# Fitting a nanobody to a charged helical surface

A surface rich in arginine, glutamate and glutamine poses a chemical problem. Its polar groups are well served by water, so a binder must replace the hydrogen bonds it displaces while finding enough nonpolar surface to bury. The largely helical site considered here belongs to a ryanodine receptor Ryr domain-containing protein from Lachnospiraceae, and the sequence may represent just one domain. All structures and outcomes described were computed, not measured.

Target: MVEKETEKLSDNMWKDLEQIAENVHNAWAQERLRQGWRYGSIYDRTDKTHPSLIPYGDLTELEKQVDRETALQVIRSLIRLGYRIEKE

Starting nanobody: QVQLVESGGGSVQAGGSLRLSCAASGNTDILAAMGWFRQGPGKEREGVASILLLLSTTYYTDSVKGRFTISQDNAKNTIYLQMNSLKPEDTAMYFCAGGFSGRFFVDDEDDVNYWGRGTQVTVSS

Folding the sequences together gives this model.
């Protein structure tokens, strides 16, 4: 695929991308919490605090872009493996 | 596996410009983000700039905003760092970084999955 792969997503998939990005964030956050991490305004490996251990909706746009990229990379990988993705 | 190879380092006078390149090879489909870190004499390695490979969102450390520009050429699996208005404090070994996510700029270098060998940039007064 020579063009941007995001240009092929339907309007419905763009709406759903946000929900997928939230699920990506939640999975990451659940694992951090399980490992003993907690929210803190500053990232600290010793105290195990992380500023992104908050609900997805409260993340900055920059932080949300990280999760959106992960979701898009999974979708791109499926398309490159030959899958066709359709919503009912 | 992914291999990252930097180029474009060198010596310049203050106020000058350099353009760094980092070519990725191997199983590059697994990368979500690439970027640049640097390590100056006697200093810890720090993030400089990064880019999300599908969304093209860019991140910069404050000390380089307005002077450095990260970009990508997807056809060549390559990122670039255009460094303008260089200062002596920009003197450092510059490392290309790649990751399965862009979190290496948010968390720290612990989230980097692949490193290049580095290219030296020296800015004389």

Residues are numbered sequentially along each chain, without an antibody numbering scheme. Each variant was compared with its parent, the best design up to that point. All changes were in the nanobody.

## Contacts across the binding loops

The first variant was D29F/D107G. In CDR1, Asp29 had formed a salt bridge with target Arg80 and a backbone hydrogen bond to Arg76, while Asp107 in CDR3 only grazed target Tyr43. The calculation disfavored the pair. Phe29 lay against target Ser77, Arg80 and Leu81, but the salt bridge was gone, as was the backbone bond from nanobody Leu53 to target Glu69. The cost could not be assigned to either change alone.

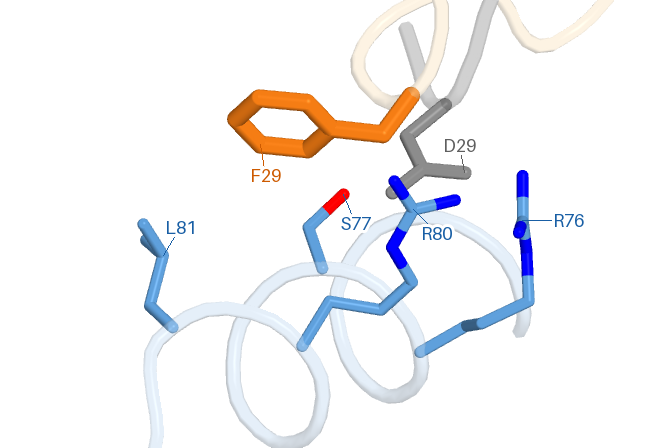
D29F beside target Arg76, Ser77, Arg80 and Leu81, with the old side chain gray, the new one orange and the target's residues blue. Each close-up shows one of several predicted models, with close polar atoms joined by dashes; the description keeps to bonds found in a majority of the models.

G102F/R103V altered CDR3, where Gly102 skimmed target Val66 and Arg103 rested on Trp28 and paired with Asp67. This variant was far less likely to bind, by the model, and no reliable complex emerged. Valine cannot form a salt bridge, and a ring may not have fitted where glycine had been.

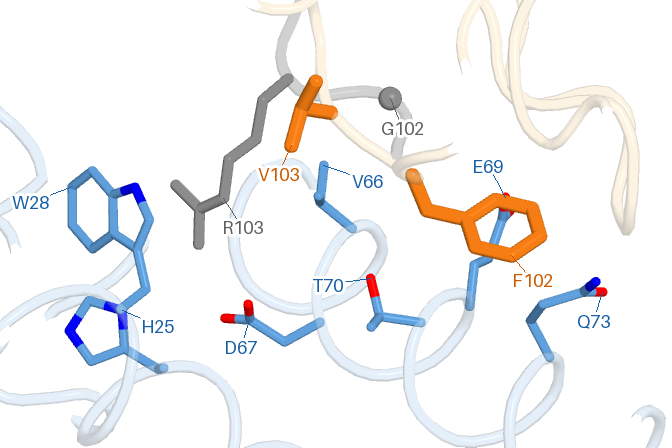
G102F/R103V near target Trp28, Val66, Asp67 and Thr70.

In L54I/D111E, the CDR2 residue Leu54 had lain against target Glu69, Leu72, Gln73 and Arg76, whereas Asp111 in CDR3 had no lasting partner. The variant was a better predicted binder and became the parent. Ile54 kept the leucine's contacts, and Glu111 gained a hydrogen bond to target Trp28 and a salt bridge with Arg32. The longer reach of glutamate was a plausible cause, although neither change was tested alone.

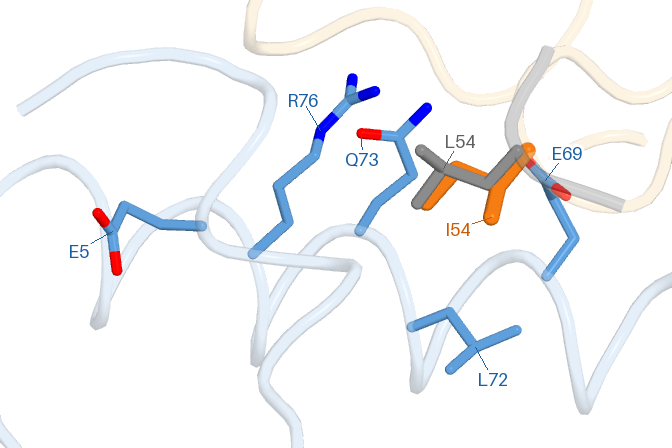
L54I among target Glu69, Leu72, Gln73 and Arg76.

G102M/R103K replaced the glycine close to target Val66 and Thr70 and the arginine that engaged Trp28 and Asp67. It was far inferior by the score, with no dependable binding geometry. Keeping the positive charge was therefore not enough. Arginine's flat guanidinium group may have mattered, or position 102 may again have lacked room for a side chain.

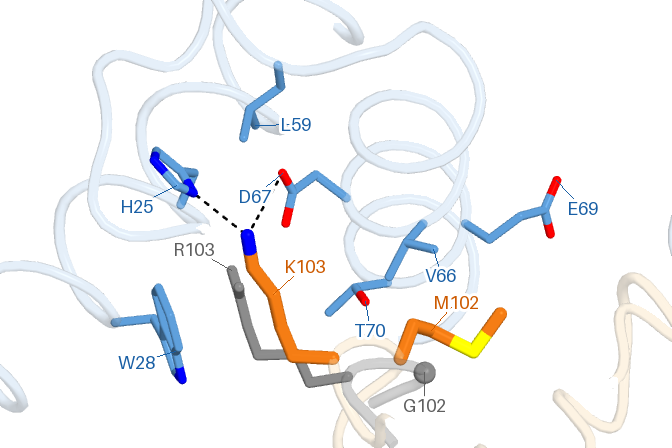
G102M/R103K near target Trp28, Val66, Asp67 and Thr70.

## CDR2 and the helix around target Glu69

A32Y/L53V/I54G/L55F changed Ala32 in CDR1, which touched target Gln73, along with a stretch of CDR2 whose backbone bonded to Glu69. Within that stretch, Ile54 and Leu55 covered the target helix from Gln65 to Arg76. The calculation strongly disfavored the variant and could not place it with confidence. Losing the isoleucine side chain while adding rings probably spoiled the fit.

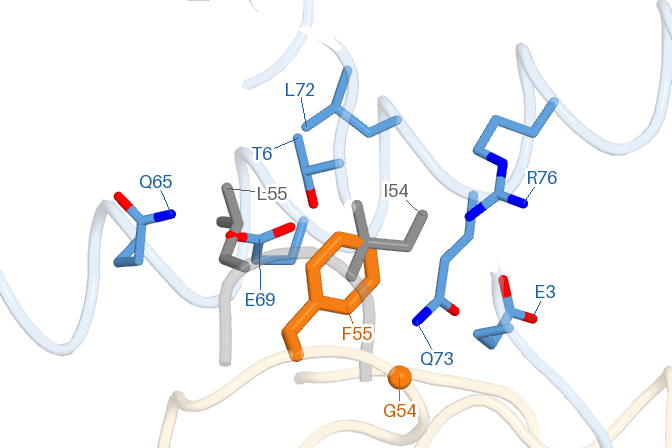
I54G and L55F near target Gln65, Glu69, Leu72 and Arg76.

I54R/T57E put charges in place of Ile54, next to target Leu72 and Arg76, and Thr57, which hydrogen-bonded to target Gln65. The result was a much poorer predicted binder. Arg54 paired with Glu69 but also approached the target's Arg76 and Arg80, while Glu57 touched Leu62 instead of Gln65. Repulsion and lost nonpolar contact probably outweighed the new salt bridge.

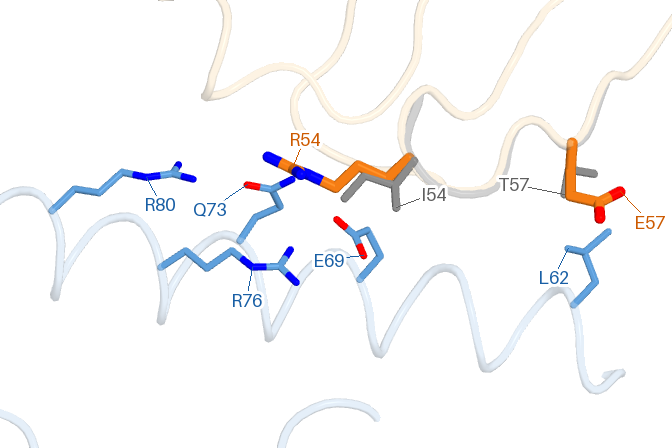
I54R/T57E near target Leu62, Glu69, Arg76 and Arg80, with the old binder laid onto the new pose.

L55M/S101F/D107G/D110E spanned CDR2 and CDR3. Leu55 had contacted target Gln65, Arg68, Glu69 and Leu72, Ser101 and Asp107 had brushed Thr70 and Tyr43 respectively, and Asp110 had bonded to Tyr43 and Arg45. The combination was inferior by the score. Phe101 settled against Thr70, and Glu110 traded a salt bridge with Arg45 for one with Arg32. Met55 lost touch with Gln65 and Arg68, and Gly107 had no stable partner. Either loss could have contributed.

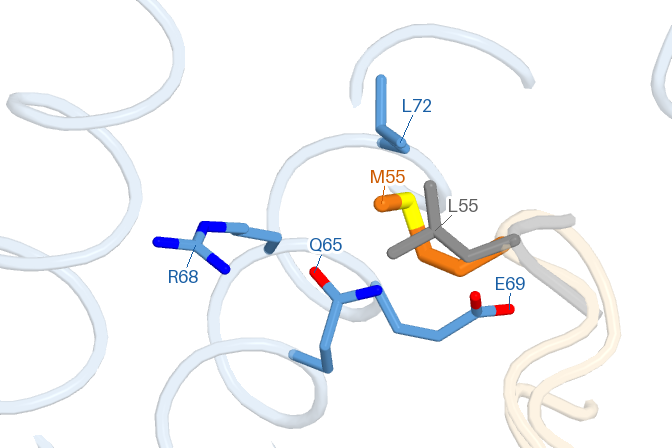
L55M beside target Gln65, Arg68, Glu69 and Leu72.

Next came I54V/L55R/S101N/E111H, affecting the aliphatic pair over target Leu72, the serine near Thr70 and the glutamate bound to Trp28 and Arg32. By the model, binding became far less likely, and no trustworthy complex was found. Reduced nonpolar cover and removal of the acidic partner for Arg32 were both possible causes.

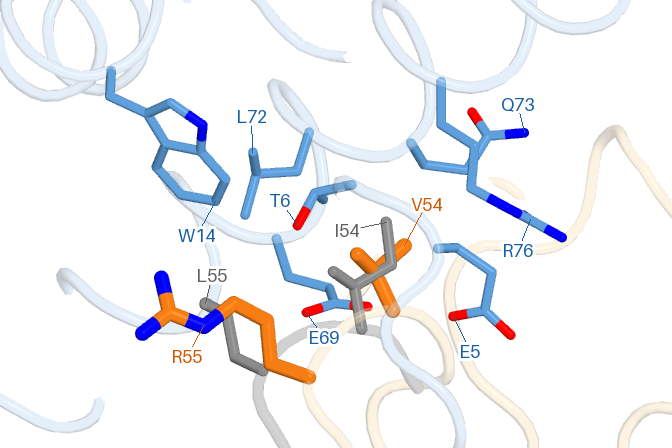
I54V and L55R near target Glu69, Leu72, Gln73 and Arg76.

I54L/L55G restored the original leucine at position 54 and removed the side chain that had reached target Gln65, Arg68, Glu69 and Leu72. This variant was strongly disfavored by the calculation. Gly55 kept only its backbone bond to Glu69, and nanobody Leu53 and Thr57 lost their hydrogen bonds to the helix. Since Leu54 had served in the starting design, the missing side chain at 55 was the likelier cause.

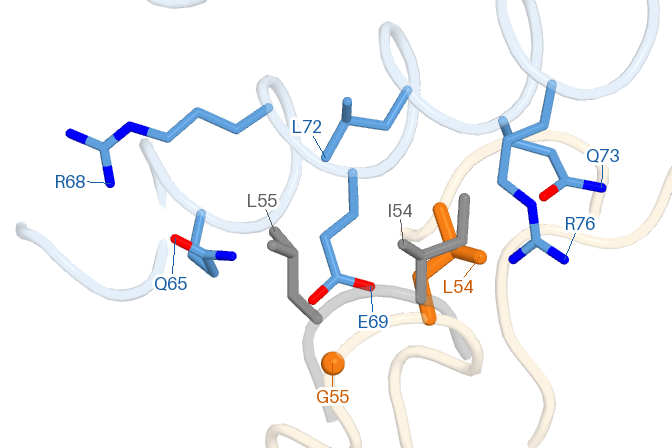
I54L/L55G along target Gln65, Arg68, Glu69, Leu72, Gln73 and Arg76.

L55Q changed that same leucine alone, exchanging its nonpolar contact with the helix for a polar amide. It gave a poorer predicted binder. Gln55 added hydrogen bonds to target Glu69 and the backbone of Gln65, and still touched Leu72, but no longer lay against Arg68. Such exposed bonds compete with water and apparently did not repay the lost packing.

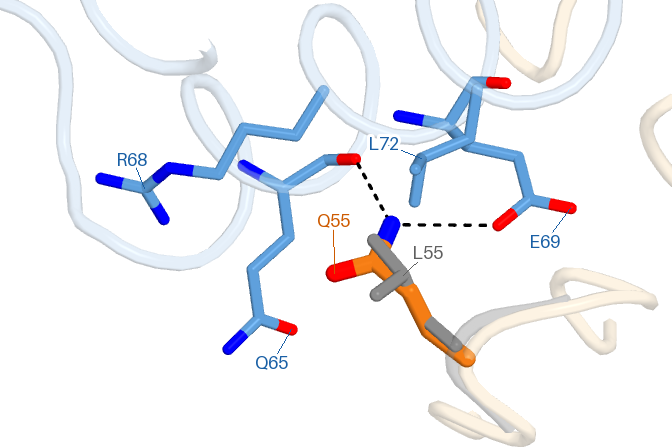
L55Q beside target Gln65, Arg68, Glu69 and Leu72.

T57I removed the hydroxyl from a residue that both touched and hydrogen-bonded to target Gln65. The score was essentially unchanged, and the parent was retained. Ile57 still rested against Gln65, and CDR1 gained a backbone bond to Arg76, suggesting that the threonine's bond was replaceable.

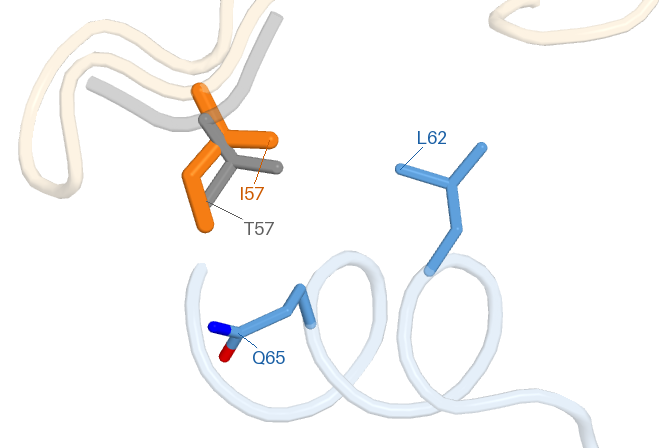
T57I near target Leu62 and Gln65.

L52G stripped away a side chain that lay against target Gln65 and Glu69. The model rated this variant less likely to bind. Gly52 made only faint contact with Glu69, and although new backbone bonds formed elsewhere, nanobody Ile54 and Leu55 each lost some contact with the helix. Leu52 thus appeared to support its neighbors.

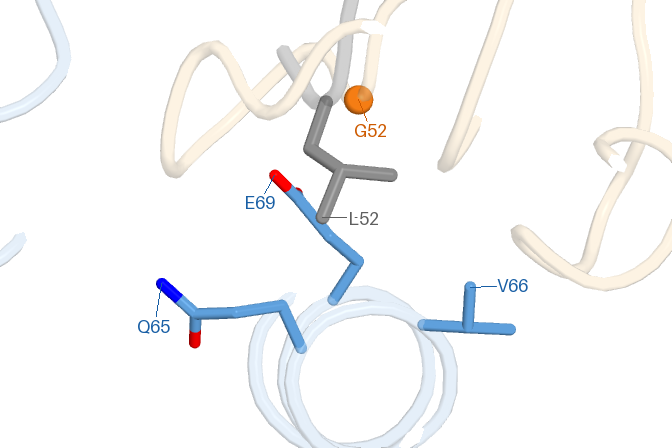
L52G near target Gln65, Val66 and Glu69.

## CDR3 and the adjoining surface

D107T replaced the aspartate at the fringe of target Tyr43. The calculation had no real preference, so the parent stayed. Thr107 made the same glancing contact, implying that the charge contributed little in this parent.

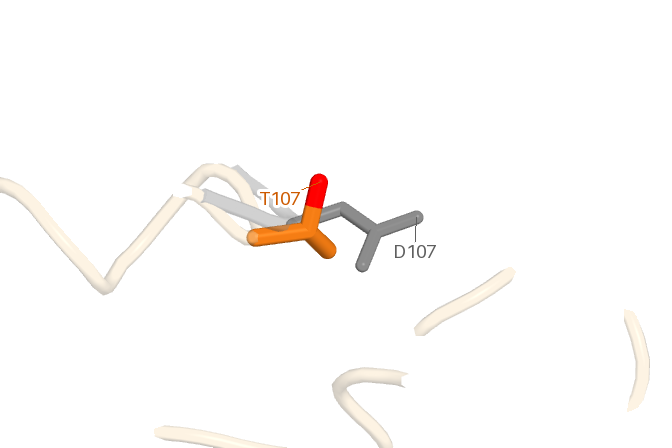
D107T, with no target residue close enough to be drawn.

F105A removed a CDR3 ring that had covered target Leu62 and Val66. The variant was superior by the score and became the parent. Ala105 made no persistent contact, but nanobody Tyr59 now lay against Leu62 and hydrogen-bonded to its backbone, and Leu31 gained a backbone bond to target Arg76. The phenylalanine may have been obstructing a better arrangement.

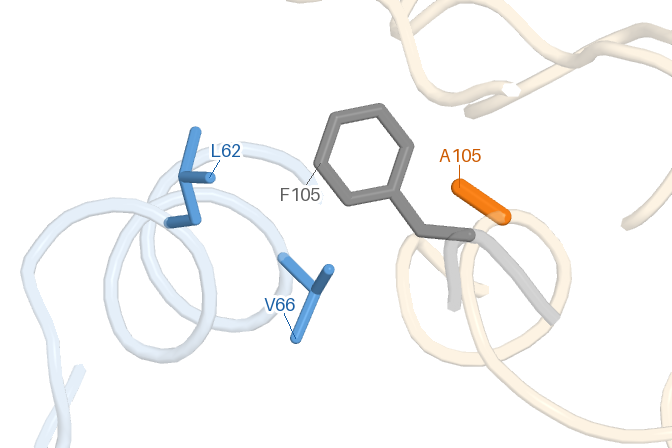
F105A near target Leu62 and Val66.

D29F/F100V/F104M/V106T combined changes in CDR1 and CDR3. Asp29 had paired with target Arg80 and made backbone bonds to Gln73, Arg76 and Ser77. Phe100 had grazed Gln73, Phe104 had no regular partner, and Val106 touched Val66. The calculation favored this variant, and all four changes were carried forward. Phe29 kept the bond to Gln73 and lay across Ser77, Arg80 and Leu81, while contacts at the other changed positions stayed much the same. Burying that patch may have helped, but D29F had also appeared in a disfavored variant, so its value may have depended on the accompanying changes.

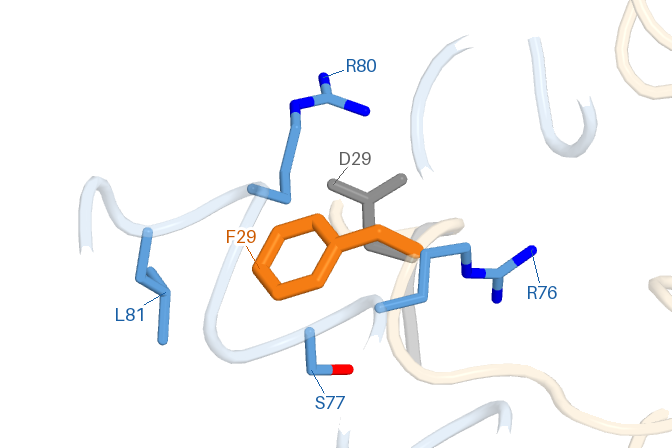
D29F beside target Arg76, Ser77, Arg80 and Leu81.

L52F/V100P enlarged the leucine against target Gln65 and Glu69 and put proline in place of the valine skirting Gln73. The variant was a poorer predicted binder. Phe52 also reached Val66, and Pro100 made a backbone bond to Gln73. However, nanobody Phe29 lost its bond to Gln73, Ser101 its bond to Thr70, and Leu55 its contact with Gln65. Added bulk or a stiffer backbone may have displaced these neighbors.

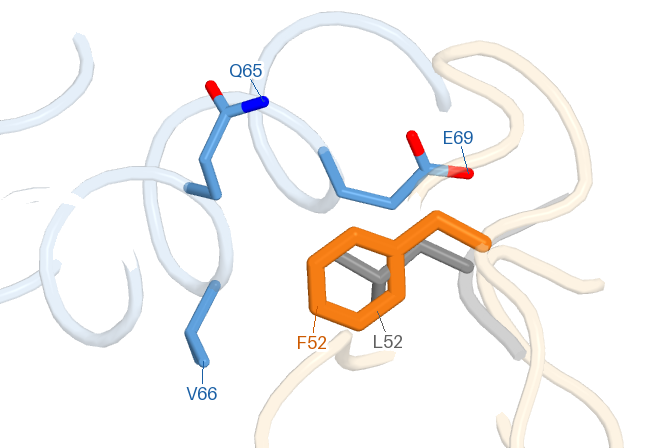
L52F beside target Gln65, Val66 and Glu69.

## What the target wants from a binder

The best design carried D29F/L54I/F100V/F104M/F105A/V106T/D111E. It had a confidently modelled interface and was a far better predicted binder than the starting nanobody.

Final nanobody: QVQLVESGGGSVQAGGSLRLSCAASGNTFILAAMGWFRQGPGKEREGVASILLILSTTYYTDSVKGRFTISQDNAKNTIYLQMNSLKPEDTAMYFCAGGVSGRMATDDEDEVNYWGRGTQVTVSS

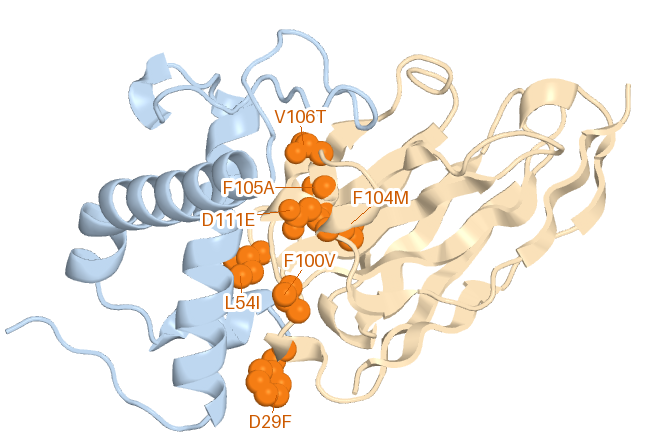
The final complex, with the target pale blue, the binder pale orange and the side chains that differ from the start shown as orange spheres.

The predictions favored an aliphatic CDR2, with leucine at 52 and 55 and isoleucine or leucine at 54, covering the target helix while the loop's backbone bonded to Glu69. In CDR3 they favored keeping Gly102 beside target Thr70 and Arg103 against Trp28 and Asp67, although these were only changed together. A small residue at 105 appeared to let nanobody Tyr59 reach target Leu62. Acidic residues at 108, 110 and 111 complemented target Arg45 and Arg32, and Phe29 suited the patch around target Leu81 in the final context. Position 57 tolerated isoleucine, and 107 tolerated threonine.

The calculations argued against glycine at 52 or 55, a polar replacement for Leu55, positive charge near target Arg76 and Arg80, and replacing Gly102 and Arg103 together. An added hydrogen bond or salt bridge did not improve predicted binding when it came at the expense of the nonpolar fit of CDR2.